# Nanobody mutations against a death-on-curing family toxin

The target is a type II toxin-antitoxin system death-on-curing family toxin from Halobacteria, possibly a single domain of it.

Target sequence: MESVLQYVSEGFFGEVPETVHEKAVHLMRLLVADHPFVDGNKRTALRTVVVFYMLNGYLFDYGDEIRALLHRFATDEAAVDIQTAVIYFRACARRN

Starting nanobody, numbered sequentially along the chain: EVQLVESGGGLVQAGGSLRLSCVASGITIDDDLMAWYRQPPGNERDWVATIVFGYTAEADSVKGRFTVSRDNAKNTLYLQMNSLEPEDTATYYCWDDDADIWGQGTLVTVSS

Predicted structure:
Amino acid sequence: MESVLQYVSEGFFGEVPETVHEKAVHLMRLLVADHPFVDGNKRTALRTVVVFYMLNGYLFDYGDEIRALLHRFATDEAAVDIQTAVIYFRACARRN
Amino acid sequence: EVQLVESGGGLVQAGGSLRLSCVASGITIDDDLMAWYRQPPGNERDWVATIVFGYTAEADSVKGRFTVSRDNAKNTLYLQMNSLEPEDTATYYCWDDDADIWGQGTLVTVSS
Repeated sequence: MESVLQYVSEGFFGEVPETVHEKAVHLMRLLVADHPFVDGNKRTALRTVVVFYMLNGYLFDYGDEIRALLHRFATDEAAVDIQTAVIYFRACARRN
Repeated sequence: EVQLVESGGGLVQAGGSLRLSCVASGITIDDDLMAWYRQPPGNERDWVATIVFGYTAEADSVKGRFTVSRDNAKNTLYLQMNSLEPEDTATYYCWDDDADIWGQGTLVTVSS
């Protein structure tokens, strides 16, 4: 848990990610899409994203759409529009 | 059936302390994302505190005074409220993300 959170915070894919919201979407993608055989991956991914936002000073106040997004990452990752997901995350994240 | 039941509310003088409990049944809450919210009379429901795994966060208005915690052996979420102020008067609700359920609430009244 902490190791994955620190890795994402420092930069995903080698270069510095653009925003905290882009990092959070990539974190969710990593945890859901890369572990298709573990029950509860979607719940673990959501919990991890909430913790990631907490560590960055945000409350992640998501709505019902988050569960559809998690499902798409788990079943059809290539069809997920990452920019749309980032826009949704930004809209749900509130400075605490 | 899945239920959350809050308890521990009551009338307390300003400066006092209360500990709220939220006992879960029908689910195991071990690592769940759970939160406390409160609804002051005539106002919207406000976020108070969140716990997920071992991480916690509290709203700025209660930071340093309220502490959220969880006892997995008792399947219970707690809110320790210290240095209570009249502005803390509200019905306090427990929420669990996995089950997407709310408790029925427990009333806290802080008198000056």

Every structure here is a prediction, and every binding outcome is inferred from those structures, not measured.

## 1. Asp31Asn

Binder Asp31, in CDR1, makes a backbone hydrogen bond to target Arg47. The mutant scores level with the starting design, which remains the baseline. Asn31 keeps the bond, and a main-chain interaction plausibly has little need of the side chain's charge.

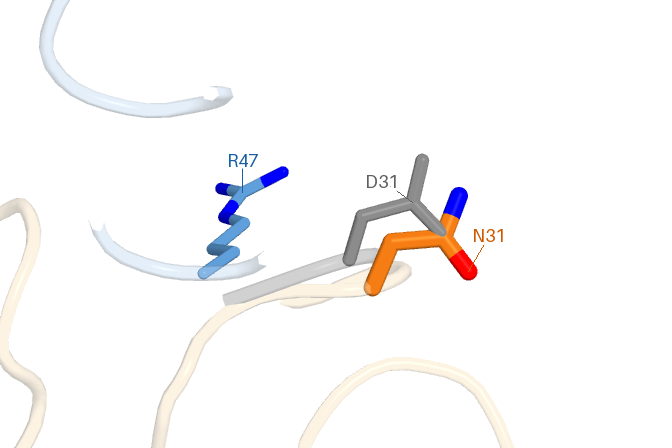
Asp31Asn beside target Arg47, with the old side chain in gray, the new one in orange and target residues in blue. Only one of the repeated predictions is pictured each time, with dashes for its possible hydrogen bonds; the text follows the consensus of the predictions, so the two can differ.

## 2. Tyr55Phe

In CDR2, binder Tyr55 rests against target Val51 and Leu55. Removing its hydroxyl is predicted to leave binding essentially unchanged, so tyrosine stays. Phe55 covers the same residues, suggesting that the ring is what suits this nonpolar stretch of helix.

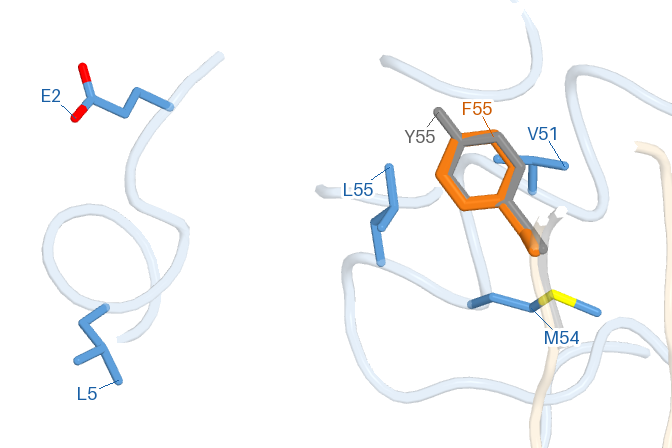
Tyr55Phe with target Glu2, Leu5, Val51, Met54 and Leu55.

## 3. Asp97Gly

Binder Asp97, in CDR3, forms a hydrogen bond with target Tyr62 and a salt bridge with target Arg67. The mutation is predicted to boost binding, and this mutant becomes the baseline.

Gly97 bonds to Arg67 through its backbone, while binder Leu33 and Trp95 gain contact with Tyr62. Removing the side chain probably lets these nonpolar groups close around the target's ring, which can outweigh the loss of a salt bridge.

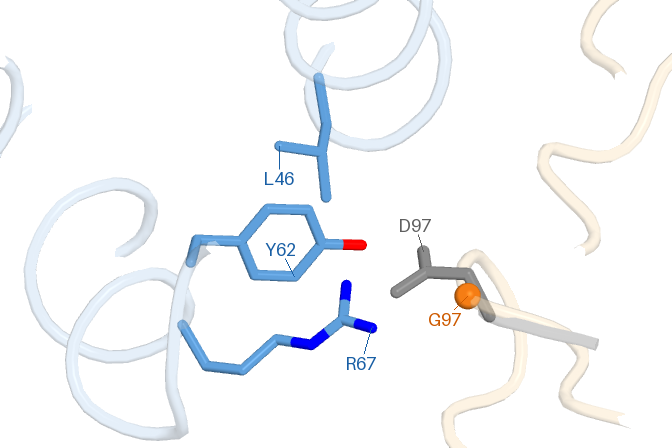
Asp97Gly with target Leu46, Tyr62 and Arg67.

## 4. Val52His + Asp98Ala + Asp100Glu

Binder Val52, in CDR2, nestles against target Arg47, Val51 and Met54. In CDR3, Asp98 touches target Arg43 and pairs with Arg47, while Asp100 lies near the like charge of target Asp64. The mutant scores far below the baseline and is dropped.

No reliable binding geometry emerges. A polar ring in a largely nonpolar site and a lost salt bridge are both plausible causes, but the mutations cannot be judged separately.

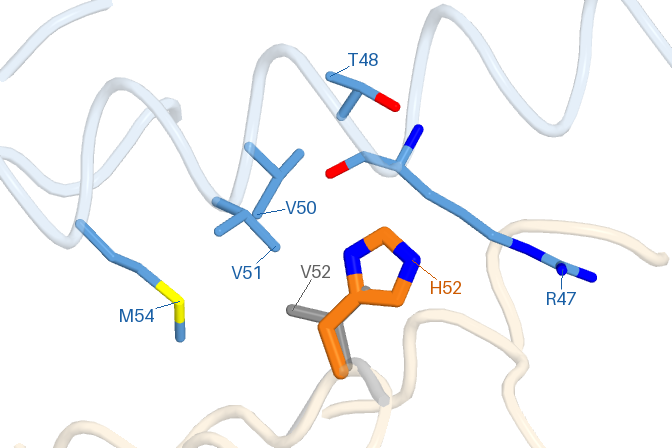
Val52His, superimposed on the baseline pose, with target Arg47, Thr48, Val50, Val51 and Met54.

## 5. Val52Phe + Glu58Asp + Trp95Phe

Binder Val52 sits against target Arg47, Val51 and Met54. Glu58, also in CDR2, makes a backbone hydrogen bond to target Asn96, and Trp95 in CDR3 leans on target Tyr62. Together the mutations are predicted to destabilize the complex severely, and none is kept.

The nanobody's placement becomes uncertain. Phenylalanine may be too bulky at 52 or too small at 95, though the combination singles out neither.

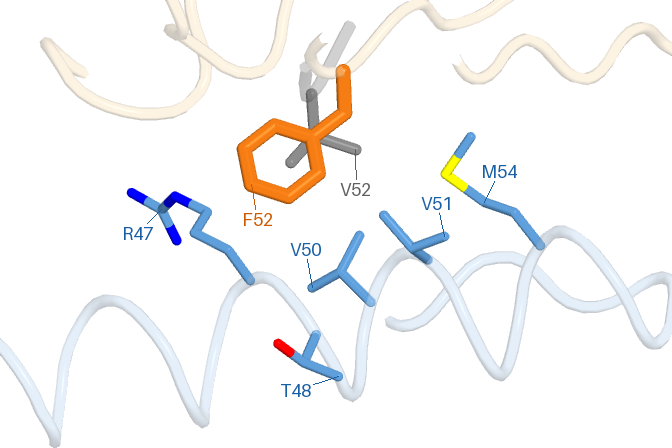
Val52Phe with target Arg47, Thr48, Val50, Val51 and Met54.

## 6. Asp31Trp

In the current baseline, binder Asp31 only grazes target Arg47. Tryptophan here is predicted to diminish binding sharply, so aspartate stays.

The model offers no dependable pose, and so light a contact does not explain the loss. Since asparagine is tolerated in mutant 1, the bulk of the indole is a likelier cause than the missing charge.

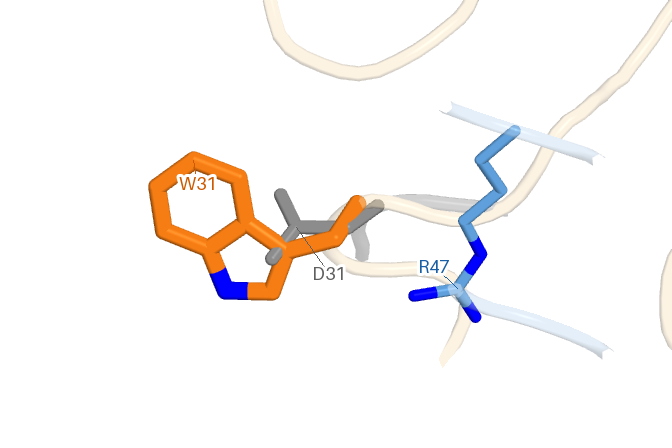
Asp31Trp beside target Arg47.

## 7. Asp98Thr

Binder Asp98 lies against target Arg43 and forms a salt bridge with target Arg47. This mutant falls far below the baseline in score and is set aside.

Its docking is unresolved. Threonine can form hydrogen bonds but cannot balance the arginines' positive charge, so the acid at 98 appears important. Its loss could also account for mutant 4.

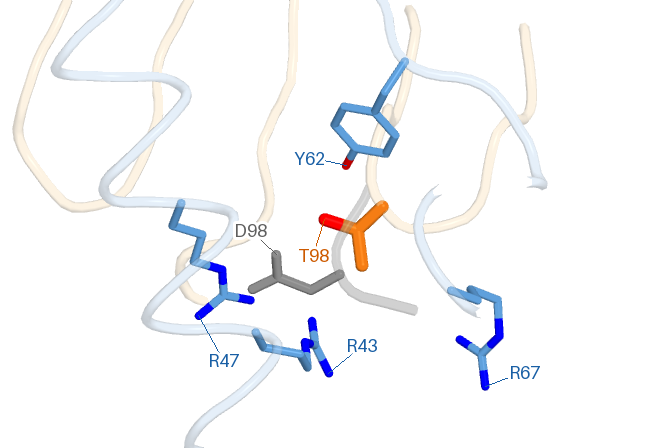
Asp98Thr with target Arg43, Arg47, Tyr62 and Arg67.

## 8. Asp32Phe + Leu33Ile + Asp98Tyr

Binder Asp32, in CDR1, and Asp98 both form salt bridges with target Arg47, and binder Leu33 contacts target Val50 and Tyr62. The combination is predicted to destabilize the complex greatly, leaving the baseline as it is.

No convincing arrangement of the complex is found. Replacing both acidic partners of Arg47 with aromatic rings is a likely cause, although the share of each mutation is unknown.

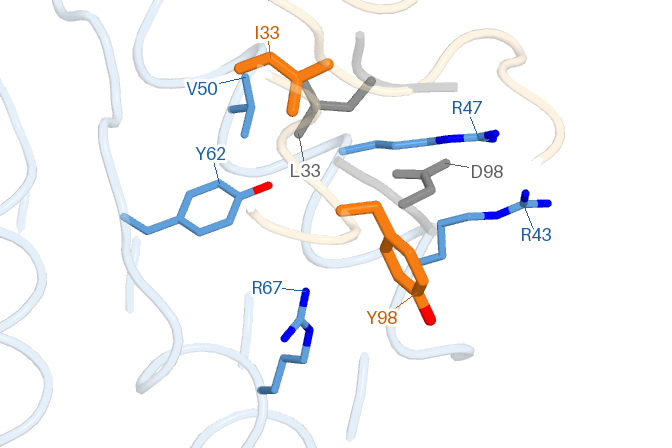
Asp98Tyr and Leu33Ile with target Arg43, Arg47, Val50, Tyr62 and Arg67.

## 9. Leu33Lys

Binder Leu33, in CDR1, meets the nonpolar surfaces of target Val50 and Tyr62. Lysine is predicted to diminish binding drastically and is not adopted.

The mutant lacks a trustworthy pose. A charged amine is probably costly to bury here, especially with the positive charge of target Arg47 nearby.

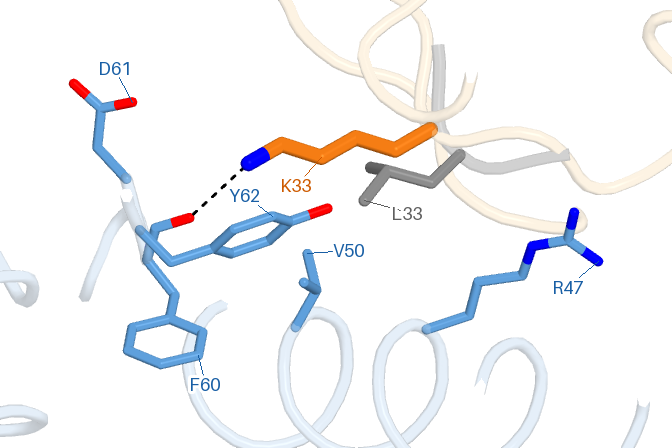
Leu33Lys with target Arg47, Val50, Phe60, Asp61 and Tyr62.

## 10. Thr56Lys

Binder Thr56, in CDR2, just brushes target Met54. The mutant scores on a par with the baseline, which retains threonine. Lys56 makes no persistent contact with the target. Unlike lysine at 33, it can probably keep its charge in solvent.

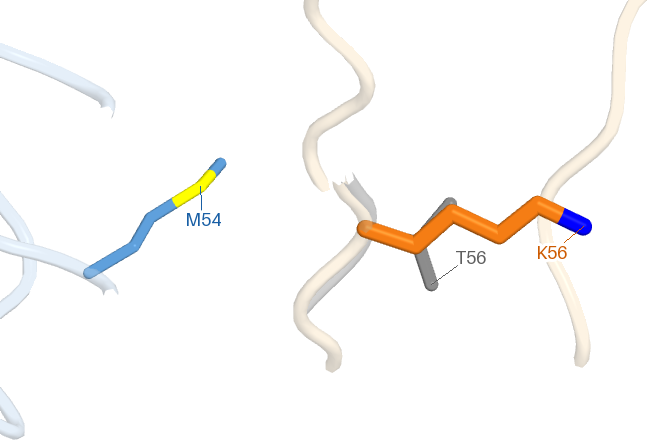
Thr56Lys near target Met54.

## 11. Leu33Ile

Binder Leu33, which touches target Val50 and Tyr62, now changes to its isomer with no accompanying mutation. The result is predicted to stabilize the complex greatly and becomes the baseline, carrying Gly97 with it.

Ile33 keeps those contacts and adds target Leu46 and Arg47. Elsewhere, binder Val52 reaches target Val50, Asp31 regains its backbone hydrogen bond to Arg47, and Gly97 adds one to Tyr62. Branching closer to the backbone seems to fit this surface better and to seat all three loops more closely. The loss in mutant 8 therefore points to the replaced aspartates.

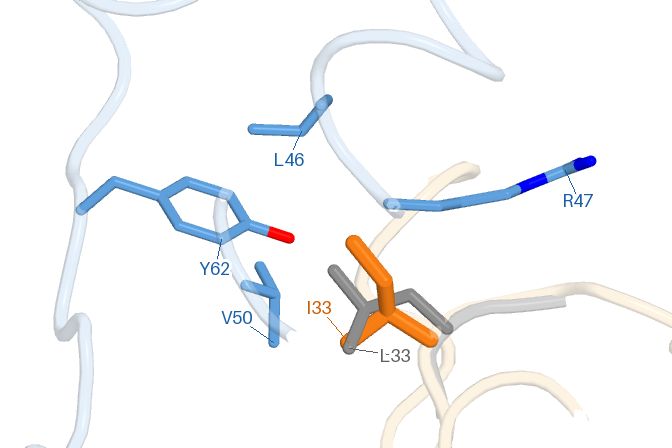
Leu33Ile with target Leu46, Arg47, Val50 and Tyr62.

## 12. Asp100Asn

Binder Asp100 sits close to target Asp64, a potentially repulsive pairing. Predicted binding hardly shifts with the amide, and the baseline stands. Asn100 does form a hydrogen bond with Asp64, but the contacts do not explain why this brings no gain.

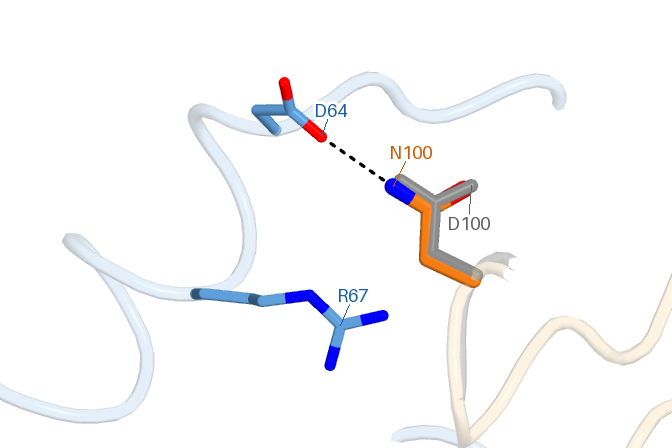
Asp100Asn with target Asp64 and Arg67.

## 13. Glu58Asp

Binder Glu58 holds target Asn96, the last residue of that chain, through a backbone hydrogen bond. Shortening the side chain gives about the same score, so the baseline is unchanged. Asp58 preserves the bond, as expected of a main-chain contact. This mutation is thus an unlikely culprit in mutant 5.

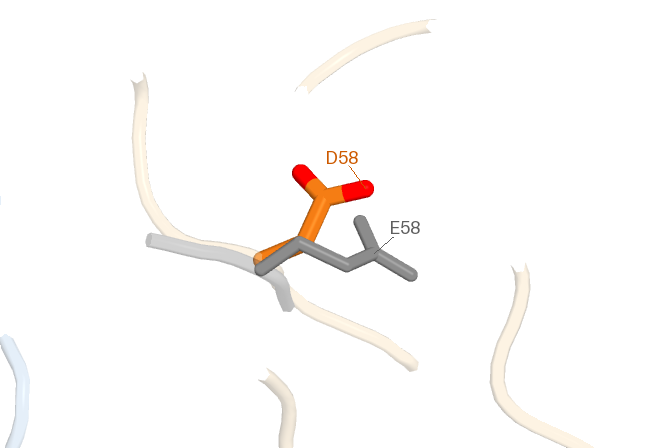
Glu58Asp, with no target residue near enough to be drawn.

## 14. Val52Asp + Ala57Val + Asp98Trp

Binder Val52 now contacts target Arg47, Val50 and Val51, and Ala57 in CDR2 touches target Met54. Binder Asp98 forms salt bridges with target Arg43 and Arg47 and a backbone hydrogen bond to Arg67. A steep loss of binding is predicted, and the mutant is discarded.

No well-defined complex results. Losing the acid at 98 may suffice, as in mutant 7, and a charge among the target's valines could add to the cost. The effect of Ala57Val cannot be separated.

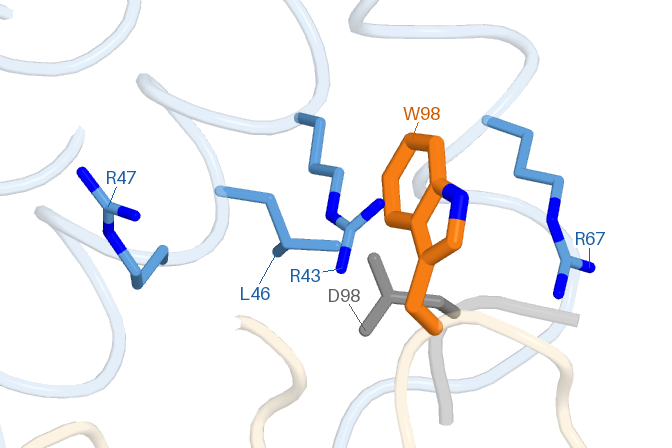
Asp98Trp with target Arg43, Leu46, Arg47 and Arg67.

## 15. Phe53Tyr + Gly54Asp + Glu58Asp

All three positions lie in CDR2. Binder Phe53 touches target Met1 and Arg47, Gly54 has no lasting target contact, and Glu58 bonds through its backbone to target Asn96. The mutant scores above the baseline and replaces it.

Tyr53 stays against Arg47 but leaves Met1, Asp54 finds no regular partner, and Asp58 keeps the backbone bond. These contacts do not explain the gain. Glu58Asp alone is neutral, which points toward the other two mutations without distinguishing them.

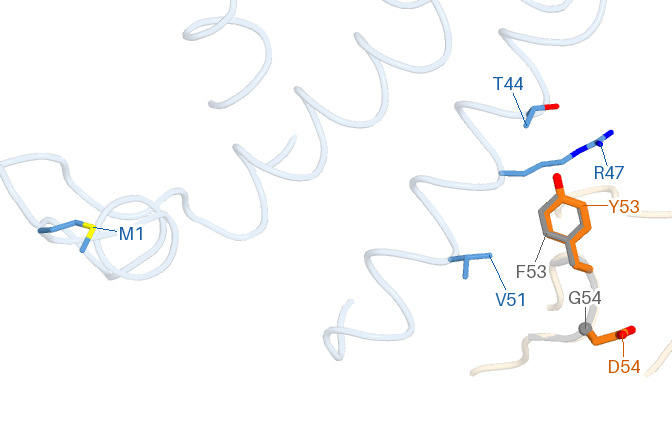
Phe53Tyr and Gly54Asp with target Met1, Thr44, Arg47 and Val51.

## 16. Ala59Tyr

Binder Ala59, in CDR2, makes only glancing contact with target Asn96. The mutation is predicted neither to stabilize nor to destabilize the complex appreciably, and alanine is kept. Tyr59 merely skims target Arg94 and Asn96, probably burying too little surface to matter.

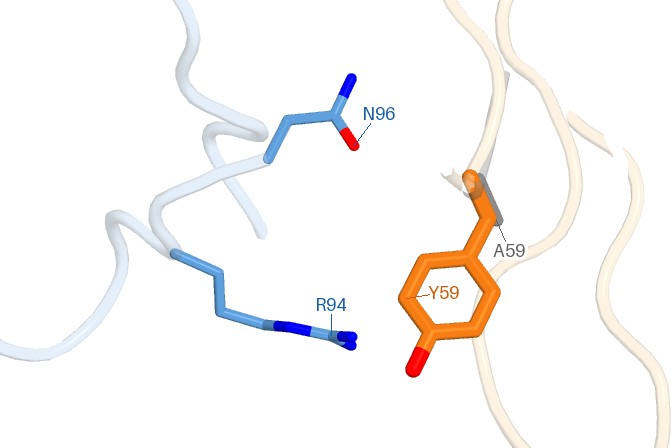
Ala59Tyr with target Arg94 and Asn96.

## What the target asks of a binder

The best design is mutant 15, which carries Leu33Ile + Phe53Tyr + Gly54Asp + Glu58Asp + Asp97Gly. It scores far above the starting nanobody, and its interface is predicted with confidence.

Final sequence: EVQLVESGGGLVQAGGSLRLSCVASGITIDDDIMAWYRQPPGNERDWVATIVYDYTADADSVKGRFTVSRDNAKNTLYLQMNSLEPEDTATYYCWDGDADIWGQGTLVTVSS

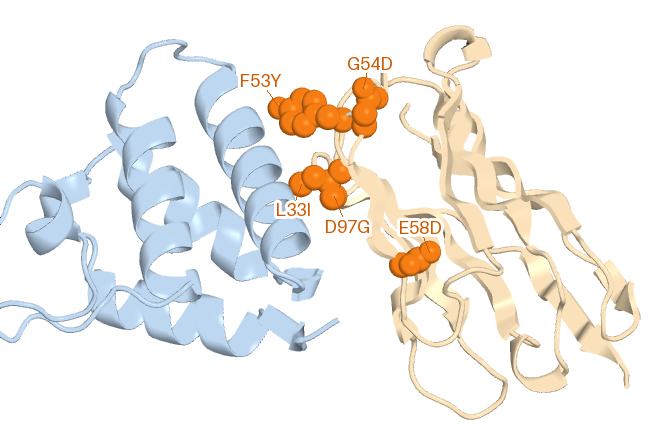
The whole final complex, with the target in pale blue, the binder in pale orange and side chains that differ from the start as orange spheres.

The predictions favor acids facing target Arg43 and Arg47, supplied by binder Asp32 and Asp98. Every mutant lacking Asp98 scores far lower, whereas Asp32 is never tested alone.

Beside these charges, the models favor a closely fitted nonpolar surface. Isoleucine suits binder position 33, against target Leu46, Val50 and Tyr62. Glycine at 97 bonds through its backbone to target Tyr62 and Arg67, and appears to let binder Trp95 reach the tyrosine. Binder Thr50, Val52, Ala57 and an aromatic ring at 55 cover the target helix from Val50 to Leu55. Binder Tyr53 lies against target Arg47, and framework Trp47 meets target Leu59 and Asn96.

The predictions argue against lysine at binder position 33, tryptophan at 31 and loss of the acid at 98. Bulky or polar replacements for Val52 are also suspect, though seen only in combinations. The single changes tried at binder positions 56, 58, 59 and 100 are tolerated but bring no predicted gain.